# Redesigning a minibinder against the copper chaperone PCu(A)C

Target, the copper chaperone PCu(A)C from Alteromonadaceae: MKKIWLVMLLSSFGVNAHVLFNNTQIRALPPGVPNTAAYFEVTNDTDTAITFVSGEADFAKRVEIHTHEQSGDMMQMRKLDSITVNAHETLVFQPGGLHVMLLGLTGSVKPGEHRQVTLISATGNRYSFTAVAVKPGETMSMHSHQH

Starting binder, 78 residues: MIKDVYLLKKDGTLFYLRFKGDEVFIAEYSPEYIKIKQVTLSKFMLIIENPNNKIFDDDWETISEKEFEKELKKLLSQ

Here is the predicted structure of the unmutated complex.
């Protein structure tokens, strides 16, 4: 009797790099205002931490990762050199917290328009999302996030 | 790079904004008062996201510098 060895091929069909961006928004400000911000939720649905270090957008000269920090009674914005989204973690980018600054806009961002933003990881991987432009005050939830 | 923005609100309030790096100059002109301040870009972003702030709350009209000067003269002659 011949015994057939069943070799189980454990094919790692590449962990799909499921980095998901939800509730993506960009602040629509009047023409000539040279800076704006993007807000979103990012979920790292992979088994590996992802560290974002920079960004790009074809409608801005610079894209930076920022946070607001409380210093006494004042909120201050600070540029981050990096931000890590751990495996299976969700980070929230919102007014008064983490956000992506879009600096040196090359044109206006009007309400209802869609704009692509790319975040770049420490390993050089690129993660793009589309944000919808929304006027100020329509996405602010300070009362619901106030502690 | 320096960017100047001139705004006219429906109630006749005028805003002059100057953006220079991390510096934001804000001048508000209304019949009742004139408010002038300089803030950081950080503070400016918090101001515009505050639901009680009226700079960008609804209708804003971007106007030229010449139109702004005309509207300001009109406002100040009241």
């Amino acid at each position: 009797m011949k015994k057939i060895w069943l070799v189980m091929l454990l094919s790692s069909f590449g962990v799909n790099a499921h980095v998901l961006f939800n509730n993506t928004q960009i602040r629509a400000l009047p023409p000539g205002v040279p800076n704006t911000a993007a807000y979103f939720e990012v979920t790292n649905d992979t088994d590996t931490a992802i560290t974002f270090v920079s960004g790009e957008a074809d409608f801005a000269k610079r894209v930076e990762i920022h946070t607001h920090e409380q210093s006494g009674d004042m909120m201050q914005m600070r540029k981050l050199d990096s931000i890590t989204v751990n495996a299976h973690e969700t980070l929230v980018f919102q007014p008064g917290g983490l956000h992506v600054m879009l600096l040196g806009l090359t044109g206006s961002v009007k309400p209802g328009e869609h704009r692509q933003v790319t975040l770049i990881s420490a390993t050089g991987n690129r993660y793009s999302f589309t944000a919808v432009a929304v006027k100020p005050g329509e996405t602010m939830s300070m009362h619901s996030h106030q502690h | 790079m320096i960017k100047d923005v001139y705004l006219l609100k429906k109630d006749g309030t005028l805003f002059y904004l100057r953006f220079k790096g991390d510096e934001v100059f804000i001048a508000e002109y209304s019949p009742e008062y004139i408010k002038i301040k300089q803030v950081t870009l950080s503070k400016f972003m918090l101001i515009i996201e505050n639901p009680n702030n009226k700079i960008f709350d609804d209708d804003w009209e971007t106007i030229s510098e010449k139109e702004f000067e005309k509207e300001l003269k009109k406002l100040l002659s009241q």

The binder's first helix lies across the target's strands, with L41 and M45 against target M101, and S42 and L46 near target M77 and H68. Binder E49 forms a salt bridge with target R27 and a hydrogen bond with Y39. Alongside, binder K3, V5, L7, F19, I48, F56 and W60 cover the largely nonpolar target loop from L29 to P34.

All structures and binding outcomes here are computational predictions, and none comes from an assay.

## Design 1

For binding to the target, K43F+M45N+E49W+F56W is predicted to be very harmful. No reliable pose emerges. N45 is shorter and more polar than the methionine that lay on target T36 and M101, and W49 cannot form a salt bridge with target R27. Either change could be responsible.

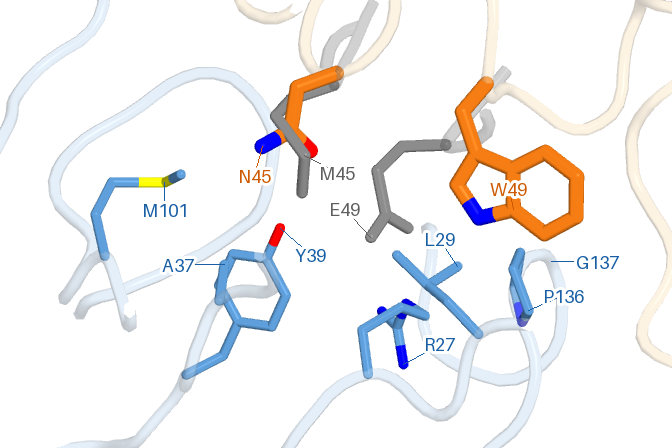
E49W and M45N laid onto the earlier pose near target R27, Y39 and M101, with old side chains gray, new ones orange and target residues blue. Here and below, any dashes link polar atoms that lie close in one sampled model; some don't hold up in repeat predictions, and the text doesn't count them.

## Design 2

Grafting I48V+F56A onto the running best loosens its predicted grip. V48 still touches target L29, but A56 gives up the ring's contacts with target L29, P30 and P136. Binder E49 also trades its hydrogen bond to target Y39 for one to the G137 backbone. Trimming both side chains may leave this patch underfilled.

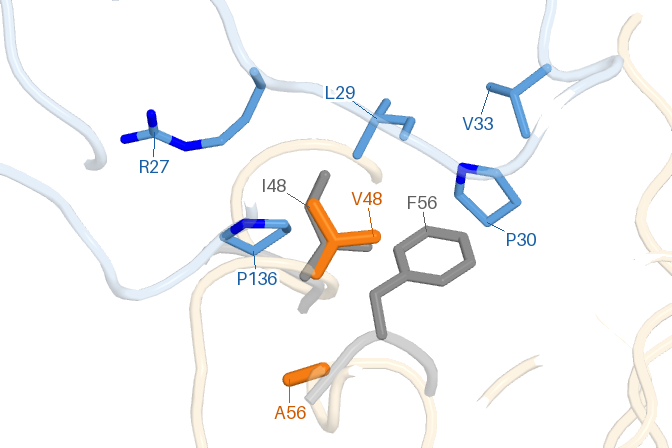
F56A and I48V beside target L29, P30 and P136.

## Design 3

The mutant S42D+K43E is classified as roughly neutral for predicted affinity. S42 bonded to the backbone of target M77, whereas D42 hydrogen-bonds to target H66 and H99 and, through its backbone, to H68. E43 gains contact with target M77, but binder L41 loses it and L46 leaves target M75. The gains and losses may cancel, and the starting binder remains the running best.

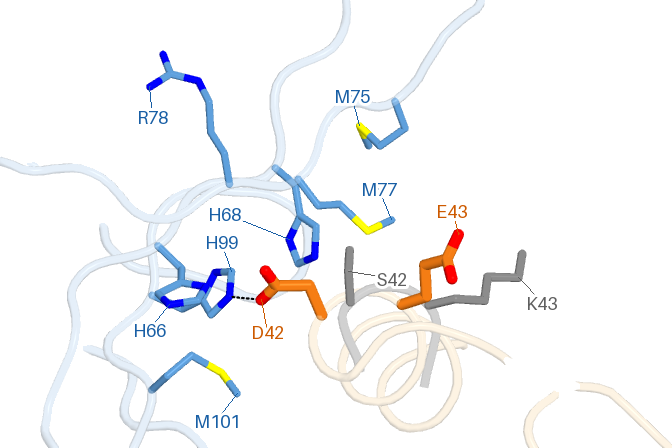
S42D and K43E near target H66, H68, M77 and H99.

## Design 4

Taken alone, the M1I+V5I+L7V+E49Q variant may well bind far less tightly than the running best, as the prediction finds no dependable pose. Q49 lacks the charge that paired with target R27. Binder positions 5 and 7 also change shape where they met target G32, V33 and P30, so the lost charge is only one candidate cause.

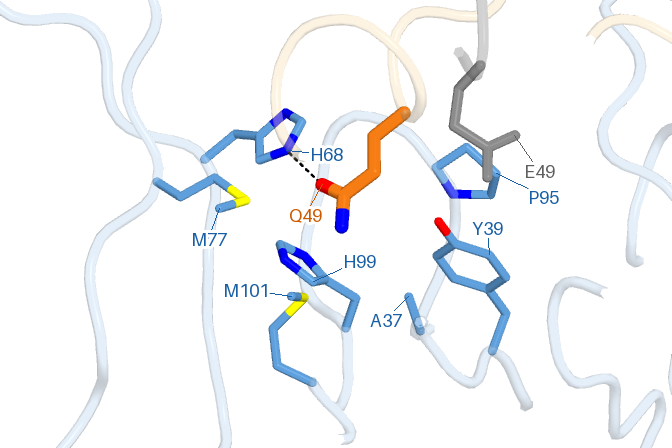
E49Q with target A37, Y39 and P95.

## Design 5

With L41V+S42D+K43E+F56A under evaluation, the result is a tighter predicted binder, which becomes the running best. V41 keeps target M101 and exchanges M77 for N35. D42 again bonds to the target histidines, E43 rests on target M77, and A56 only grazes target P136. Binder M45 extends its reach to target R27, L29 and A37.

The smaller V41 may help the helix settle. It is the only replacement not seen before, but the combination is also new, so the credit is shared.

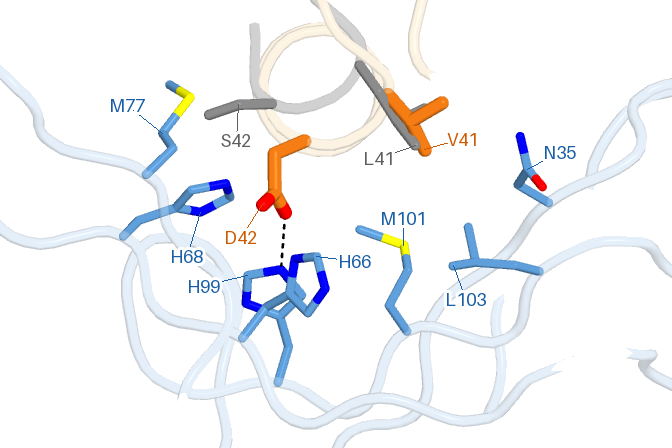
S42D and L41V among target N35, H66, H68, H99 and M101.

## Design 6

For binding to the target, T62V+E69F is predicted to be beneficial, and both replacements are carried forward. Binder V62, on a strand, brushes target P30 and P31 as the threonine did, while position 69, on the second helix, stays clear of the target. Binder A56 now sits against target P136. Valine plausibly suits a proline surface, but these small shifts hardly explain the gain.

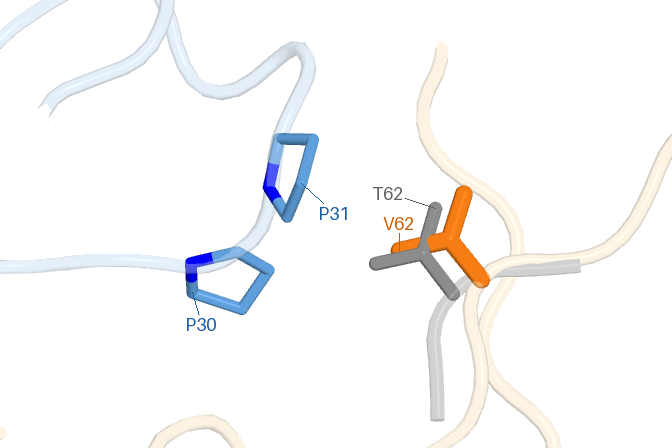
T62V next to target P30 and P31.

## Design 7

Adding K3R+L7R+I48A+A56K to the running best greatly loosens its modelled grip. R3, R7 and K56 keep contact with target P34, P30 and P136, respectively. A48, however, scarcely reaches target L29 and P136, and binder W60 comes off target P30 and P31. Thinner packing and new charges beside a nonpolar surface may both contribute.

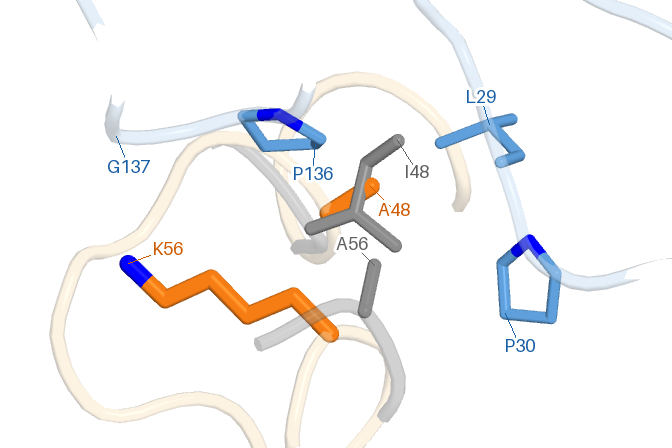
A56K and I48A near target L29, P30 and P136.

## Design 8

The mutant F19N+E43K+F44L+D58S is classified as strongly affinity-reducing in the prediction. The binder has no credible placement. N19 puts a small polar group where a ring covered target V33 and P34, and S58 cannot keep the salt bridge to target K135. K43 merely restores the starting residue, and F44 had only light contact, so positions 19 and 58 are the likelier causes.

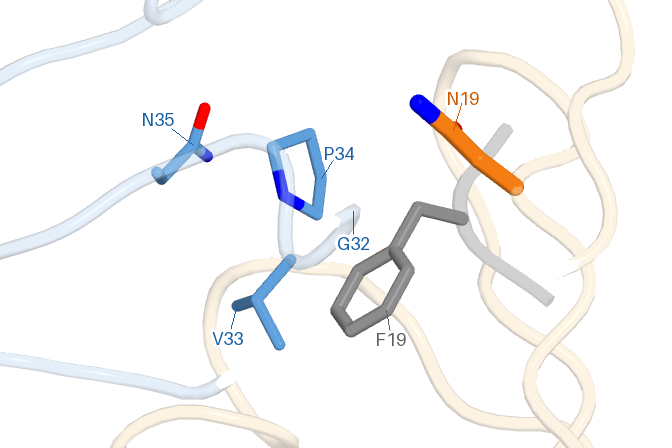
F19N facing target G32, V33 and P34.

## Design 9

On its own, the F19L+E43F+M45K+L46N variant may well bind much less tightly than the running best, with no convincing pose predicted. K45 brings a positive charge to the pocket formed by target R27, L29, T36, A37 and M101, probably a poor fit beside arginine and nonpolar groups. N46 also replaces the leucine on target H68 and M77, and position 19 loses its ring, so the causes cannot be separated.

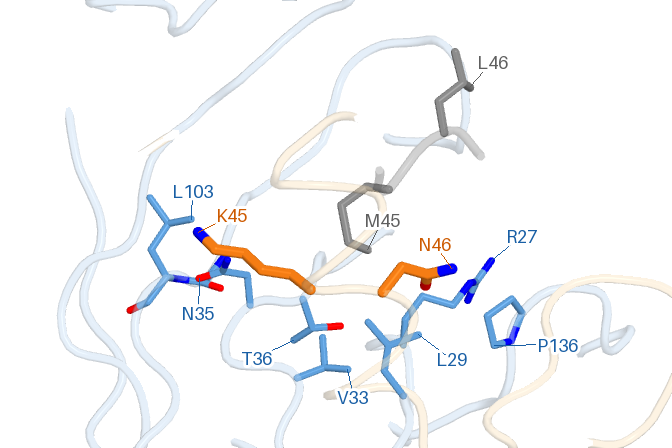
M45K and L46N laid onto the earlier pose near target R27, L29 and T36.

## Design 10

Next under evaluation is Y16F+I36P+I48V+W60S, and the result is predicted to bind more tightly, making it the running best. Binder strand positions 16 and 36 have no lasting target contact before or after. V48 keeps target L29 but releases P136, and S60 gives up target P30 and P31.

The gains appear elsewhere: binder D22 forms a salt bridge with target R62, V41 moves from target N35 to L103, and E49 recovers its bond to target Y39. A slight reseating may be responsible. I48V also appeared in design 2, so it is no guarantee of improvement.

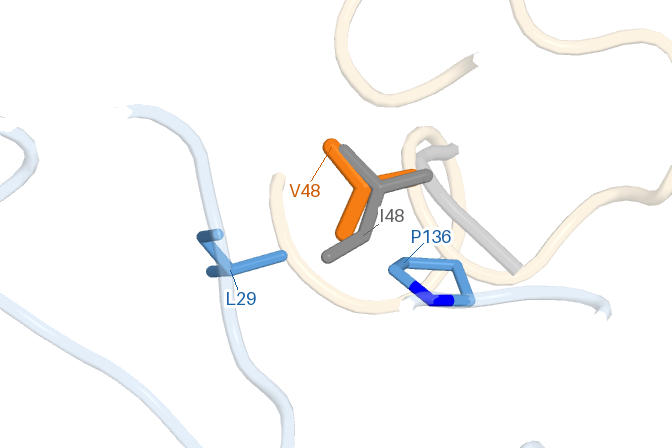
I48V with target L29 and P136.

## Design 11

For predicted binding, F19Y+D22S is harmful. Y19 still covers target V33 and P34, but S22, in a binder loop, loses the salt bridge to target R62. Binder V41, F44 and E49 also lose their links to target L103, V33 and Y39, respectively. The missing charge pair is a plausible cause, although the added hydroxyl may also disturb packing.

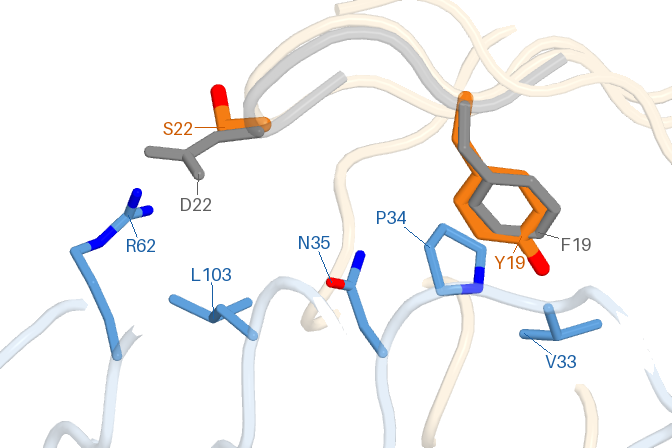
F19Y and D22S near target V33, P34 and R62.

## Design 12

Grafting V5S+D42T+M45Q+V48A onto the running best sharply weakens its computed grip. The pose shifts: T42 and Q45 make no lasting contact, leaving the target histidines and the pocket by M101 without their partners, and A48 only skims the surface. S5 gains a hydrogen bond to the backbone of target G32, apparently too little to offset the helix's losses.

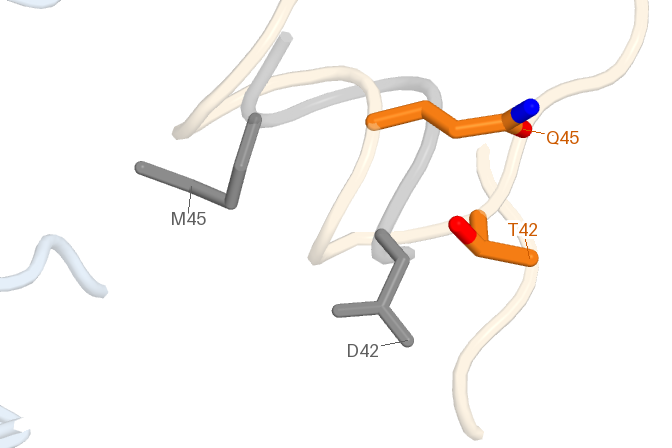
M45Q and D42T with the old binder laid onto the new pose, where no target residue is close enough to be drawn.

## Design 13

The mutant F19L+M45V is classified as greatly reducing predicted affinity. No trustworthy pose is found, although both replacements are hydrophobic. L19 offers no flat ring to target V33 and P34, and the short, branched V45 probably cannot span target L29 to M101. Shape seems to matter at one or both positions.

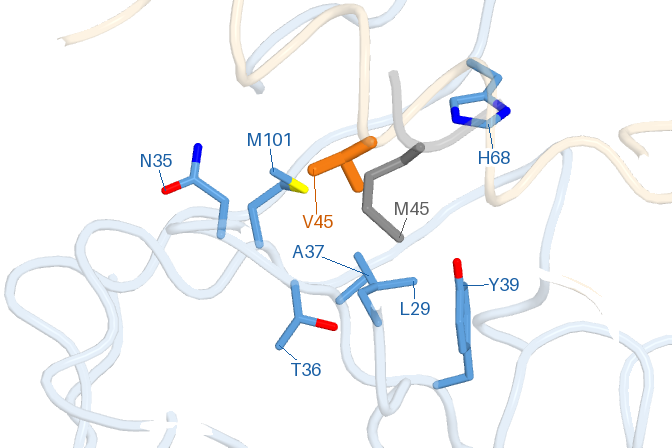
M45V amid target L29, T36, A37 and M101.

## Design 14

By itself, the D42P+F44T variant is expected to bind far less tightly than the running best. It too lacks a reliable pose. Proline has neither the carboxylate that bonded to target H66 and H99 nor a backbone NH, and it may distort the helix. T44 removes the ring that now rests on target V33.

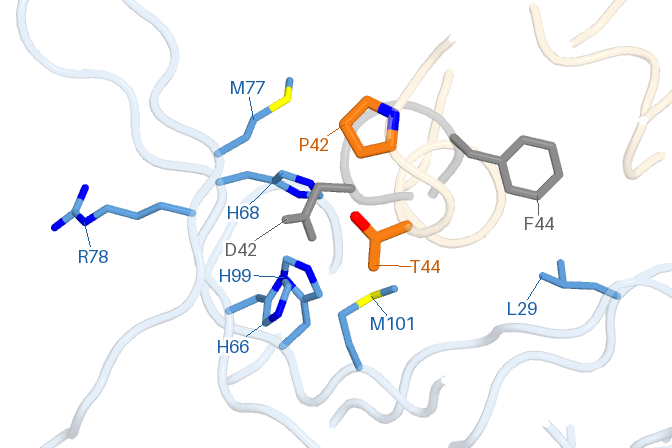
D42P and F44T laid onto the earlier pose near target H66, H68 and H99.

## Design 15

The combination being evaluated is K3Y+D42N+F44L+I55V, and it gives a much looser predicted binder. N42 still hydrogen-bonds to target H66, H68 and H99, while Y3 and V55 keep their predecessors' contacts. L44 loses target V33, and binder V41, L46 and E49 lose their links to target L103, M77 and Y39, respectively. The histidine bonds alone are evidently insufficient, and the missing charge at 42 or ring at 44 may matter.

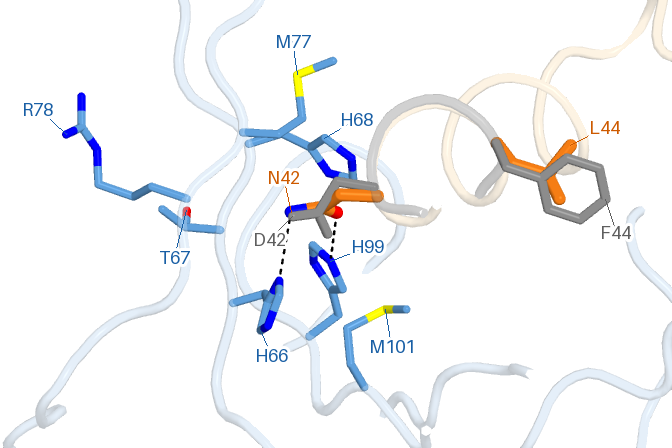
D42N and F44L with target H66, H68 and H99.

## Design 16

For binding to the target, M45F+E71R is computed to be harmful. F45 fills much of the methionine's pocket, exchanging target R27 for N35, while position 71 stays off the interface. Binder D22 loses its salt bridge to target R62, and V41 slips from target L103 to N35. The rigid ring may nudge the binder out of its earlier seating.

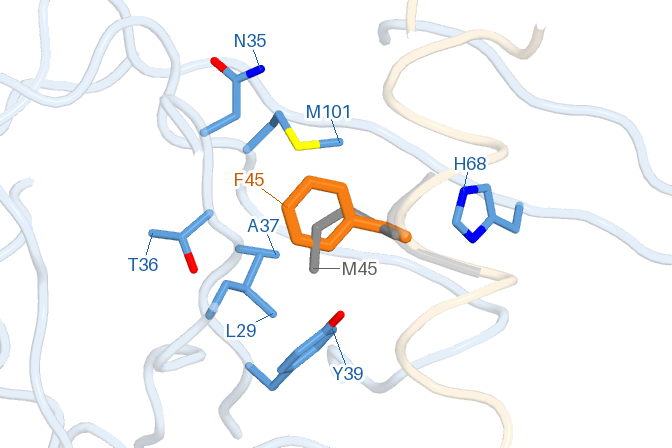
M45F against target L29, N35, T36, A37 and M101.

## The resulting binder

Design 10 is the overall best, with a confidently modelled interface and far better predicted binding than the start. It carries Y16F+I36P+L41V+S42D+K43E+I48V+F56A+W60S+T62V+E69F.

Final sequence: MIKDVYLLKKDGTLFFLRFKGDEVFIAEYSPEYIKPKQVTVDEFMLIVENPNNKIADDDSEVISEKEFFKELKKLLSQ

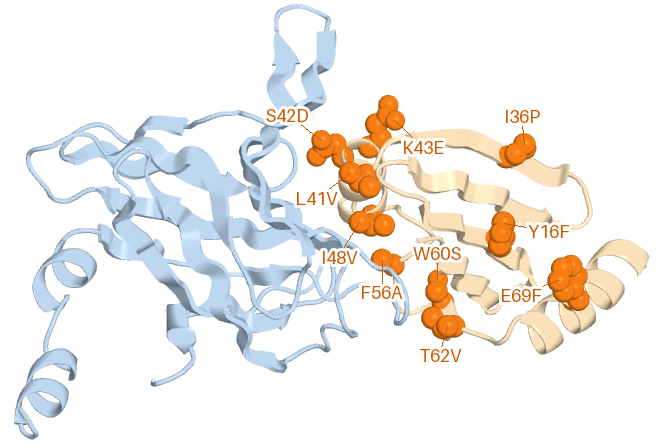
The whole final complex, with the target pale blue, the binder pale orange and side chains that differ from the start as orange spheres.

## What this target wants

The predictions favor a helix centered on binder M45, whose long, flexible side chain reaches target R27, L29, T36, A37 and M101. Around it they favor aspartate at 42 for the target histidines, glutamate at 49 for target R27 and Y39, and aliphatic residues at 41, 46 and 48. Binder V5, F19 and F44 supply nonpolar cover for the target stretch from G32 to P34, while D22 and D58 pair with target R62 and K135. Large rings at binder positions 56 and 60 appear dispensable in the final combination.

The predictions disfavor designs that put a polar, charged, short or aromatic residue at 45, remove the acid at 22, 42 or 49, replace F19 or F44, or cut 48 down to alanine. Every replacement was made alongside others, so these preferences are inferences from combinations.